Mutational analysis of a nanobody designed against a GntR family transcriptional regulator

Target, a GntR family transcriptional regulator: MAAPDGMLLFEERPTAQLIADHLREQIVEGVFRPGQQLNESVLAGRLRTSRGPLREALQRLSQEGILVSMRNRGVFVPELSLDDIKEIYSVREAVESASAKSLIVKDEDQLRETRQALQETISEMGRHVAASDWRACTKMDMQFHVLFVAGAGNSRLSRIYETLVAESRMCMLSLECSYPRLGVLVQEHQKLLNLLEARDAEGLQSAISRHMHGAVEDLMQNATDGVTEGVSAT

Starting nanobody, numbered sequentially along the chain: ELQLVESGGGLVQAGGSLTVSCAASGRTFSDYVMGWSRQAPGKERELVAVISVGGKPKYADTVKGRFTISRDNAKNTLYLQMNSLKPEDTAMYYCAAVHILSRNMDYWGQGTQVTVSG

This is the structural model for those sequences.
């Protein structure tokens, strides 16, 4: 097989990459639970793939921190500690606060595309809340914050924020299955956008801080859905 | 790898009090929502009480006002103080834990028997 310029080409489908992308999504959506071992033989069978590409995909996810490889014990979904969760939200707060400083000083032309994208994301979030589609809600929640950071126009902030996306989605899913979060998800994000549009710099900074600290507190106090579901489903 | 061992069960007269404990092995106890379930002979297991990572309790209606769940993260220990005990409280009591980000109970103890005589 030869390219148009006469060079020999070896075309290889990136099966490992496709497997990694699929598993990453399943992990962040809670299909595999914190602490759950991923069985290589079972996964190879279910995905109808050979063990080579699957092993490579699991290695990539381990390098990303989405899985933990333990010698002689296999590959596991990590159990994020409470300290890990607090750190994730602390860095989110710092990056979003820096982004807000850049966004608040943009003129209307510079802000137009970001404002429209954020508003559309909130509208989609509302539809998913109404449908009780919590996995889609967490995607829209994460998308709002990614777009907010991207709107600042600083590629270094965006790259930093991307390193937190998978773990943040895991936390968001737990929050958004909680009864207290159902009624306020859209309202809280609309408040952030309204404060940006009003150019209320201090209000926006306070709202970002409250949004992040409130999420951690809600995670800490959520006792009902997880334990009730586990006991009943045994 | 959280391991849970219950203790403190026994025989008590109706109207009496008893505390059961659950010792957890591991530094990560503070990352878990903890709970107590019970199972009487011939009955389904029922949730008695849960306590969040932040210490907020919730109780089944059948025990509300009589039972108190608490946790001591420094000692990796969960407690259930049971007051005004009734014969209907007779059951095997199980300690359970679920990670703060999980939706299903991942860990269970072996249970401790509580027997309330009339």

All structures and outcomes described here were predicted by computation, and none was verified by experiment.

Mutant 1. Y32H+I51M+L101M+N104K altered all three binding loops of the starting nanobody, the first baseline. Y32 had hydrogen-bonded to target E79, I51 had grazed target A223, L101 had rested against target L80, I85 and C171, and N104 had touched target R33. The calculation disfavored the mutant. It docked differently, with H32 on target L82, M101 on target P34, L80 and M170, and neither M51 nor K104 in steady contact. Losing the E79 bond may have contributed.

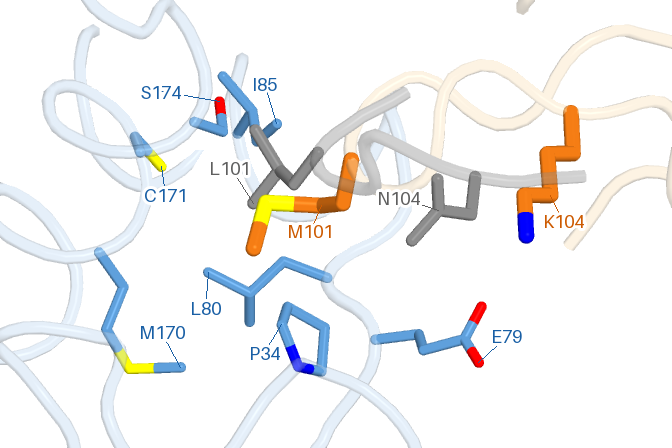
L101M and N104K near target P34, L80, I85 and M170, with old side chains gray, new ones orange and target residues blue. The close-ups each come from a single predicted structure, whose polar contacts are dashed; a bond that most other predictions lack is treated as absent in the text.

Mutant 2. S102L replaced a CDR3 serine that lay against target P34. The calculation was indifferent to it, and the baseline stood. Leucine kept P34 and reached target R33, but binder S52 left target A223 and binder Y107 lost its hydrogen bond to target E79, perhaps offsetting the added packing.

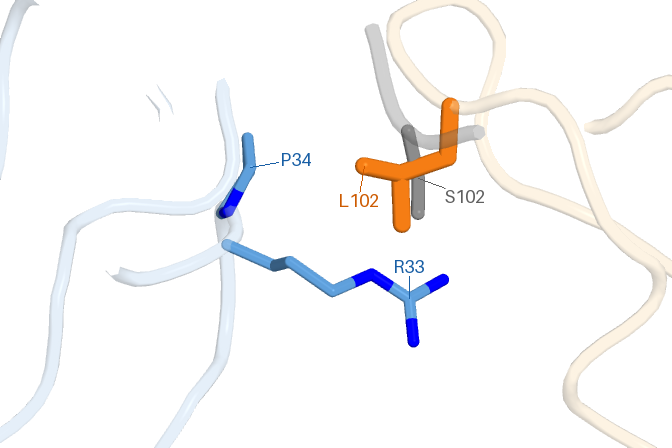
S102L beside target R33 and P34.

Mutant 3. L101S+S102L+N104R+M105I was confined to CDR3. L101 had contacted target L80, I85 and C171, while S102, N104 and, faintly, M105 had met target P34, R33 and V227, respectively. This set was strongly disfavored. No reliable complex emerged, so contacts could not explain the result, although serine may have been too small for the largely nonpolar patch around binder position 101.

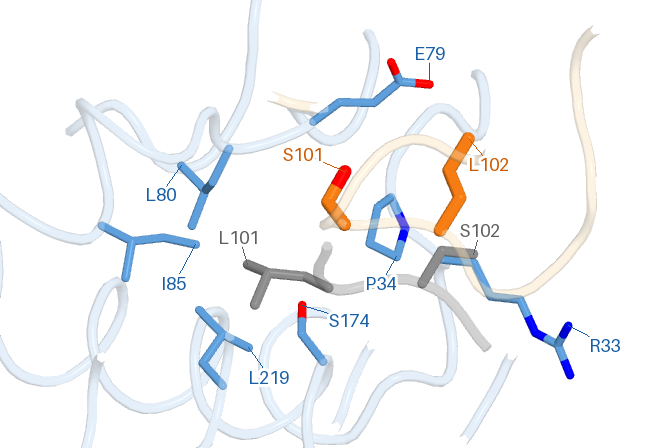
L101S and S102L with target R33, P34, L80 and I85.

Mutant 4. D31V+V33Y+V50W+H99I changed two hydrogen-bonding residues and two valines. D31 and H99 had bonded to the backbone of target L82 and L80, respectively, and both valines had touched target A223. The calculation heavily disfavored the combination and could not place it with confidence. Removing both bonding groups while crowding A223 with aromatic rings was a plausible cause.

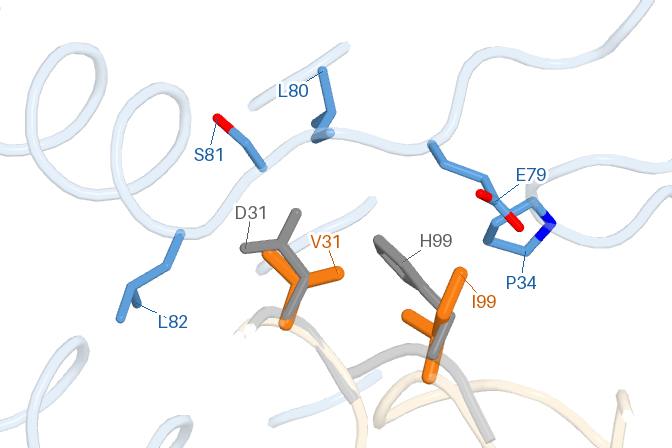
D31V and H99I, laid onto the baseline pose, near target P34, L80 and L82.

Mutant 5. K56R exchanged a CDR2 lysine that leaned on target Q221. It was neither favored nor disfavored and was not retained. Arginine preserved the charge and the contact, and its backbone hydrogen-bonded to Q221. New contacts from binder R27 to target E79 and binder L47 to target T228 brought no evident advantage.

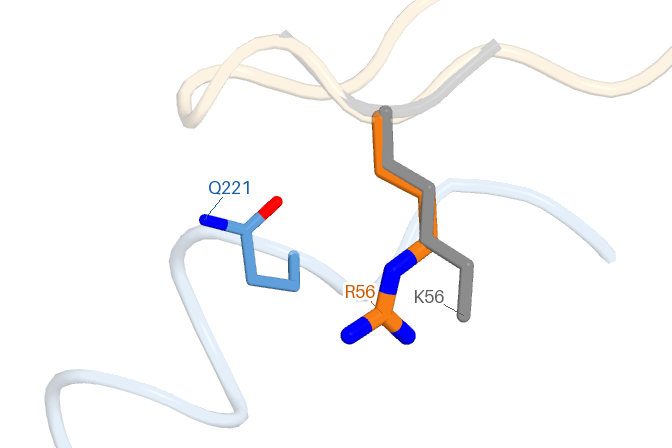
K56R next to target Q221.

Mutant 6. D31N neutralized the CDR1 aspartate that touched target S81 and bonded to the backbone of target L82. The calculation showed no preference, leaving the baseline in place. Asparagine made both interactions, suggesting that they did not require a negative charge. Elsewhere, binder Y107 lost its bond to target E79.

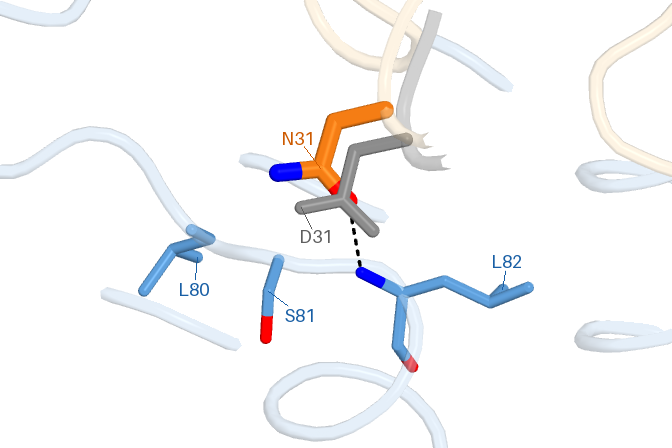
D31N with target L80, S81 and L82.

Mutant 7. S52L+V53F+L101S+N104S spanned CDR2 and CDR3. S52 had hydrogen-bonded to target M220 and Q221, and V53 had paired backbones with M220. L101 had covered target L80, I85 and C171, and N104 had met target R33. The mutant was strongly disfavored. Its position on the target was uncertain, but leucine could not have supplied the serine's hydroxyl bonds, one possible reason.

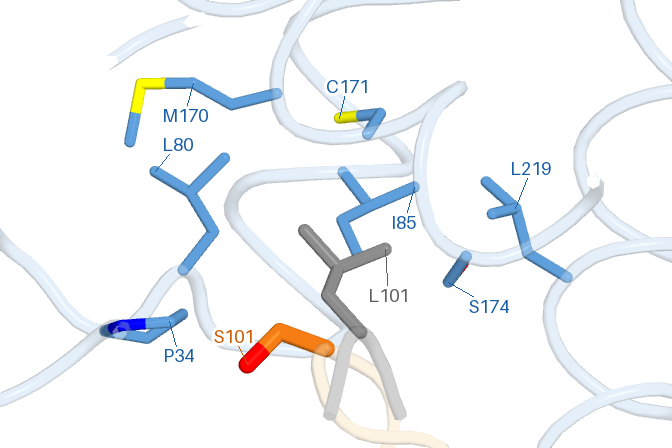
L101S among target L80, I85, M170 and C171.

Mutant 8. In I51L+G55Y+L101I+Y107W, the first two positions had only brushed target A223 and Q221. L101 had occupied the patch around target I85, and Y107 had bonded to target E79. The calculation disfavored this set by a wide margin. Without a dependable pose the cause remained open, though replacing a flexible glycine with tyrosine might have distorted CDR2.

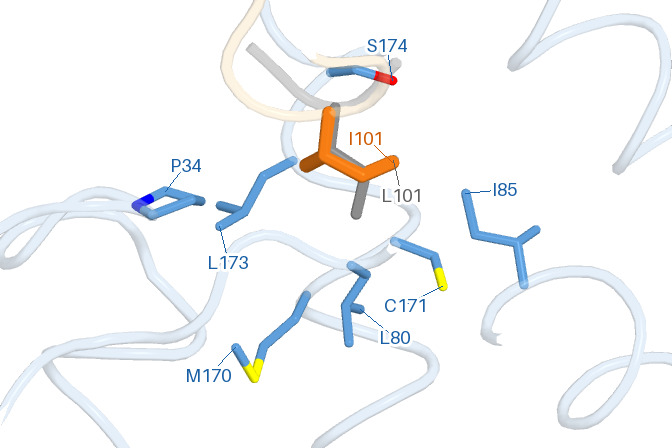
L101I facing target L80, I85, M170 and C171.

Mutant 9. V50I+K58T+L101F+D106I involved V50 on target A223, K58 hydrogen-bonded to target T224, L101 on target L80, I85 and C171, and D106 in marginal contact with target R33. It was disfavored. In a shifted pose, F101 spread across target P34, E79, L80, I85 and M170, while I50 added target V227 and I106 reached target G230. However, T58 had no steady partner, and binder Y32 and H99 lost their bonds to target E79 and L80. The extra nonpolar contact apparently failed to repay these losses.

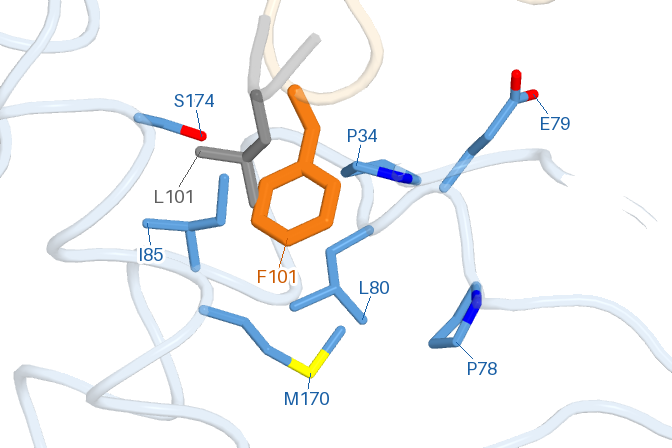
L101F with target P34, E79, L80, I85 and M170.

Mutant 10. D31T replaced the aspartate that lay on target S81 and bonded to the backbone of target L82. The calculation favored it, and it became the baseline. Threonine kept both interactions and also packed against L82. Because asparagine had changed little, the gain probably came from pairing a hydrogen-bonding hydroxyl with a methyl group suited to leucine, rather than from removing the charge.

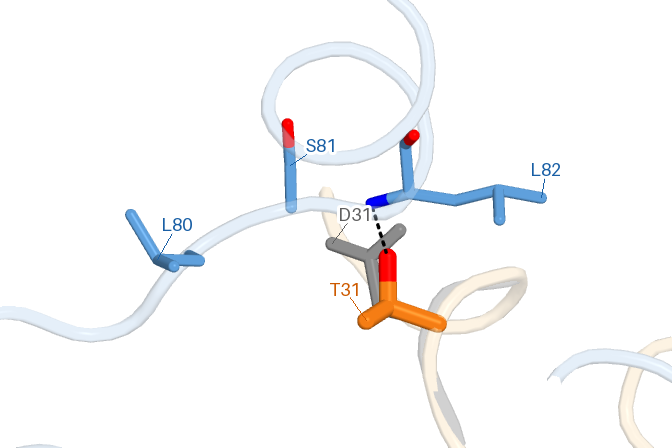
D31T beside target L80, S81 and L82.

Mutant 11. V33T+S52N+V98R+I100F was built on the D31T baseline. Both valines had touched target V227, S52 had bonded to target M220 and Q221, and I100 had contacted target L219 while its backbone bonded to target S174. The mutant came out roughly level and was not kept. The pose moved, with N52 bonding to the backbone of target T224, R98 meeting target T228, and F100 lying on target S81, L82, I85 and A223. T33 disengaged, and binder T31 and V53 lost their bonds to the target backbone, so gains and losses seemed to cancel.

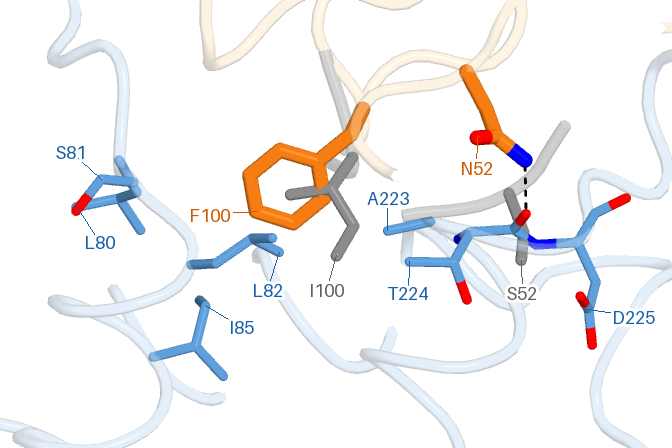
I100F and S52N with target L82, I85, A223 and T224.

Mutant 12. T31Y+H99Y+I100M+S102F introduced three aromatic residues and a methionine. T31 and H99 had bonded to the backbone of target L82 and L80, I100 had contacted target S174 and L219, and S102 had touched target P34. The calculation strongly disfavored it and gave no trustworthy arrangement. The tyrosines may have been too large to preserve the close backbone bonds.

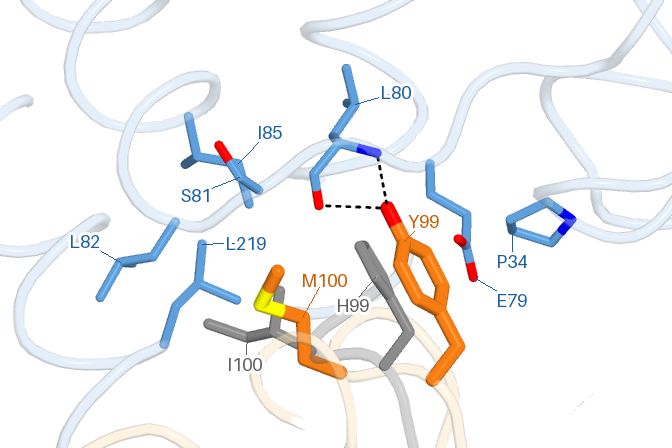
I100M and H99Y near target P34, E79, L80 and L219.

Mutant 13. R103G removed a CDR3 arginine that sat near the like-charged target R135. This single mutation was sharply disfavored. The nanobody could no longer be placed reliably, despite the removal of a possible repulsion. The baseline contacts did not explain this; glycine may have made the loop too flexible.

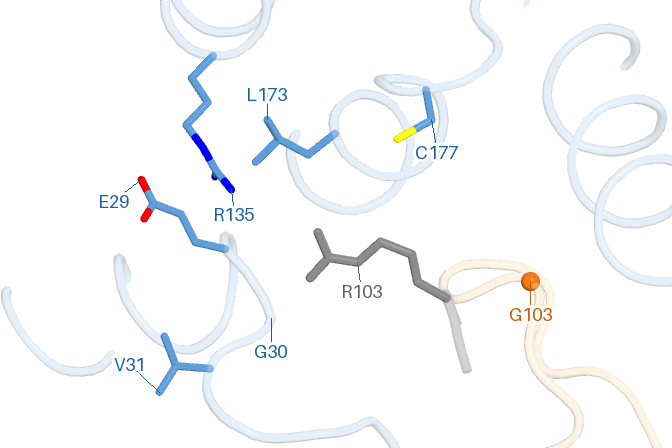
R103G with target R135, L173 and C177.

Mutant 14. G54Q+V98W+H99K+D106K affected CDR2 and CDR3. G54 had paired backbones with target M220, V98 had touched target V227, H99 had bonded to target L80 while lying on P34 and E79, and D106 had skimmed target R33. The set was heavily disfavored. No credible pose was available to interpret, but lysine would probably have been a poor mimic of the histidine ring.

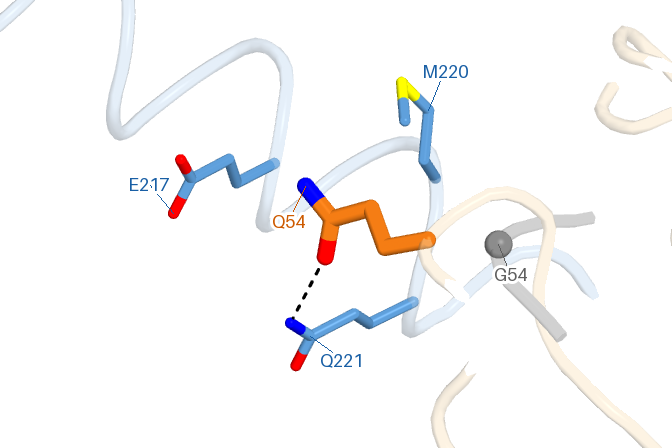
G54Q near target E217, M220 and Q221.

Mutant 15. K56N shortened a lysine that only grazed target Q221 in this baseline. The calculation rated the two about equally, and lysine stayed. Asparagine was just as peripheral, while binder L47 gained target V231 and binder S52 lost its bond to Q221. Together with K56R, this suggested a tolerant position.

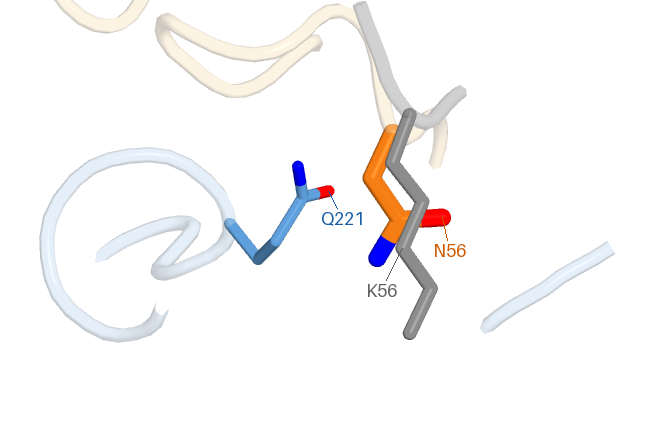
K56N beside target Q221.

Mutant 16. S102L again replaced the serine on target P34, now in the presence of D31T. It was favored and joined the baseline. Leucine stayed on P34 as the pose shifted, bringing binder L47, L101 and D106 against target V227, S174 and R33, respectively. Binder V98 and W108 left target V227 and V231. Since the same mutation had been neutral earlier, its benefit likely depended on T31 and the accompanying repositioning.

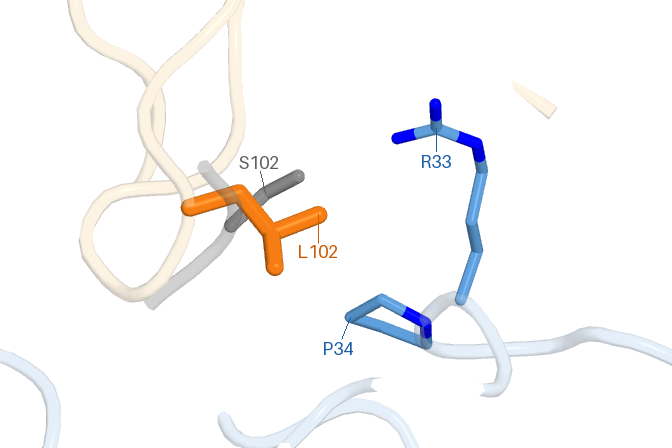
S102L with target R33 and P34.

Mutant 17. G54A+V98R+L101T+N104R was added to D31T+S102L. G54 had paired backbones with target M220, V98 had scarcely reached target T224, L101 had contacted target I85, C171 and S174, and N104 had lacked a steady partner. The calculation favored the mutant, and all four mutations were kept. In a shifted pose, A54 retained the backbone bond and packed against target M220 and Q221, R98 bonded to the backbone of target T224, T101 touched target M170 and C171, and R104 met target G226. These gains apparently outweighed the lost bonds from binder T31 to target L82 and binder S52 to target Q221, although no single mutation could be credited.

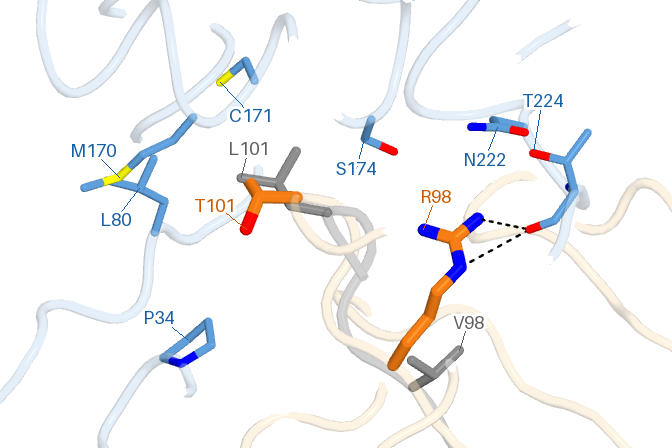
L101T and V98R with target M170, C171 and T224.

The best design carried D31T+G54A+V98R+L101T+S102L+N104R. It was strongly favored over the starting nanobody, and its interface was predicted with confidence.

Final sequence: ELQLVESGGGLVQAGGSLTVSCAASGRTFSTYVMGWSRQAPGKERELVAVISVAGKPKYADTVKGRFTISRDNAKNTLYLQMNSLKPEDTAMYYCAARHITLRRMDYWGQGTQVTVSG

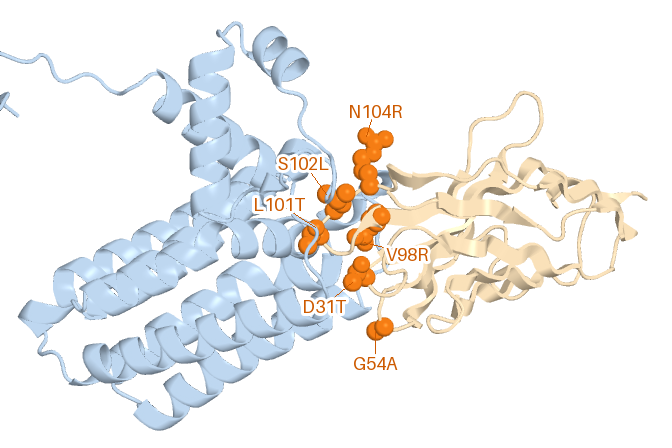
The whole final complex, with the target pale blue, the binder pale orange and side chains that differ from the start as orange spheres.

Overall, the predictions favored a binder that hydrogen-bonded to exposed target backbone and packed modestly sized side chains around those bonds. In CDR2, the compact S52, V53 and A54 held the backbone of target M220. In CDR3, H99 bonded to target L80, the long R98 reached target T224, and nonpolar I100 and L102 lay on target L219 and P34 while their backbones bonded to target S174. Binder R27 and D106 supplied complementary charges to target E79 and R33, and binder Y32 also bonded to E79.

Threonine was the preferred residue tried at binder position 31, against target S81 and L82, whereas position 56 accepted lysine, arginine or asparagine. Position 101 was served by leucine or, in the final combination, threonine. The clearest change to avoid was glycine at 103. Replacing H99, placing serine at 101 or adding aromatic bulk to CDR2 also accompanied strongly disfavored mutants, but only in combinations, so those cautions were less certain.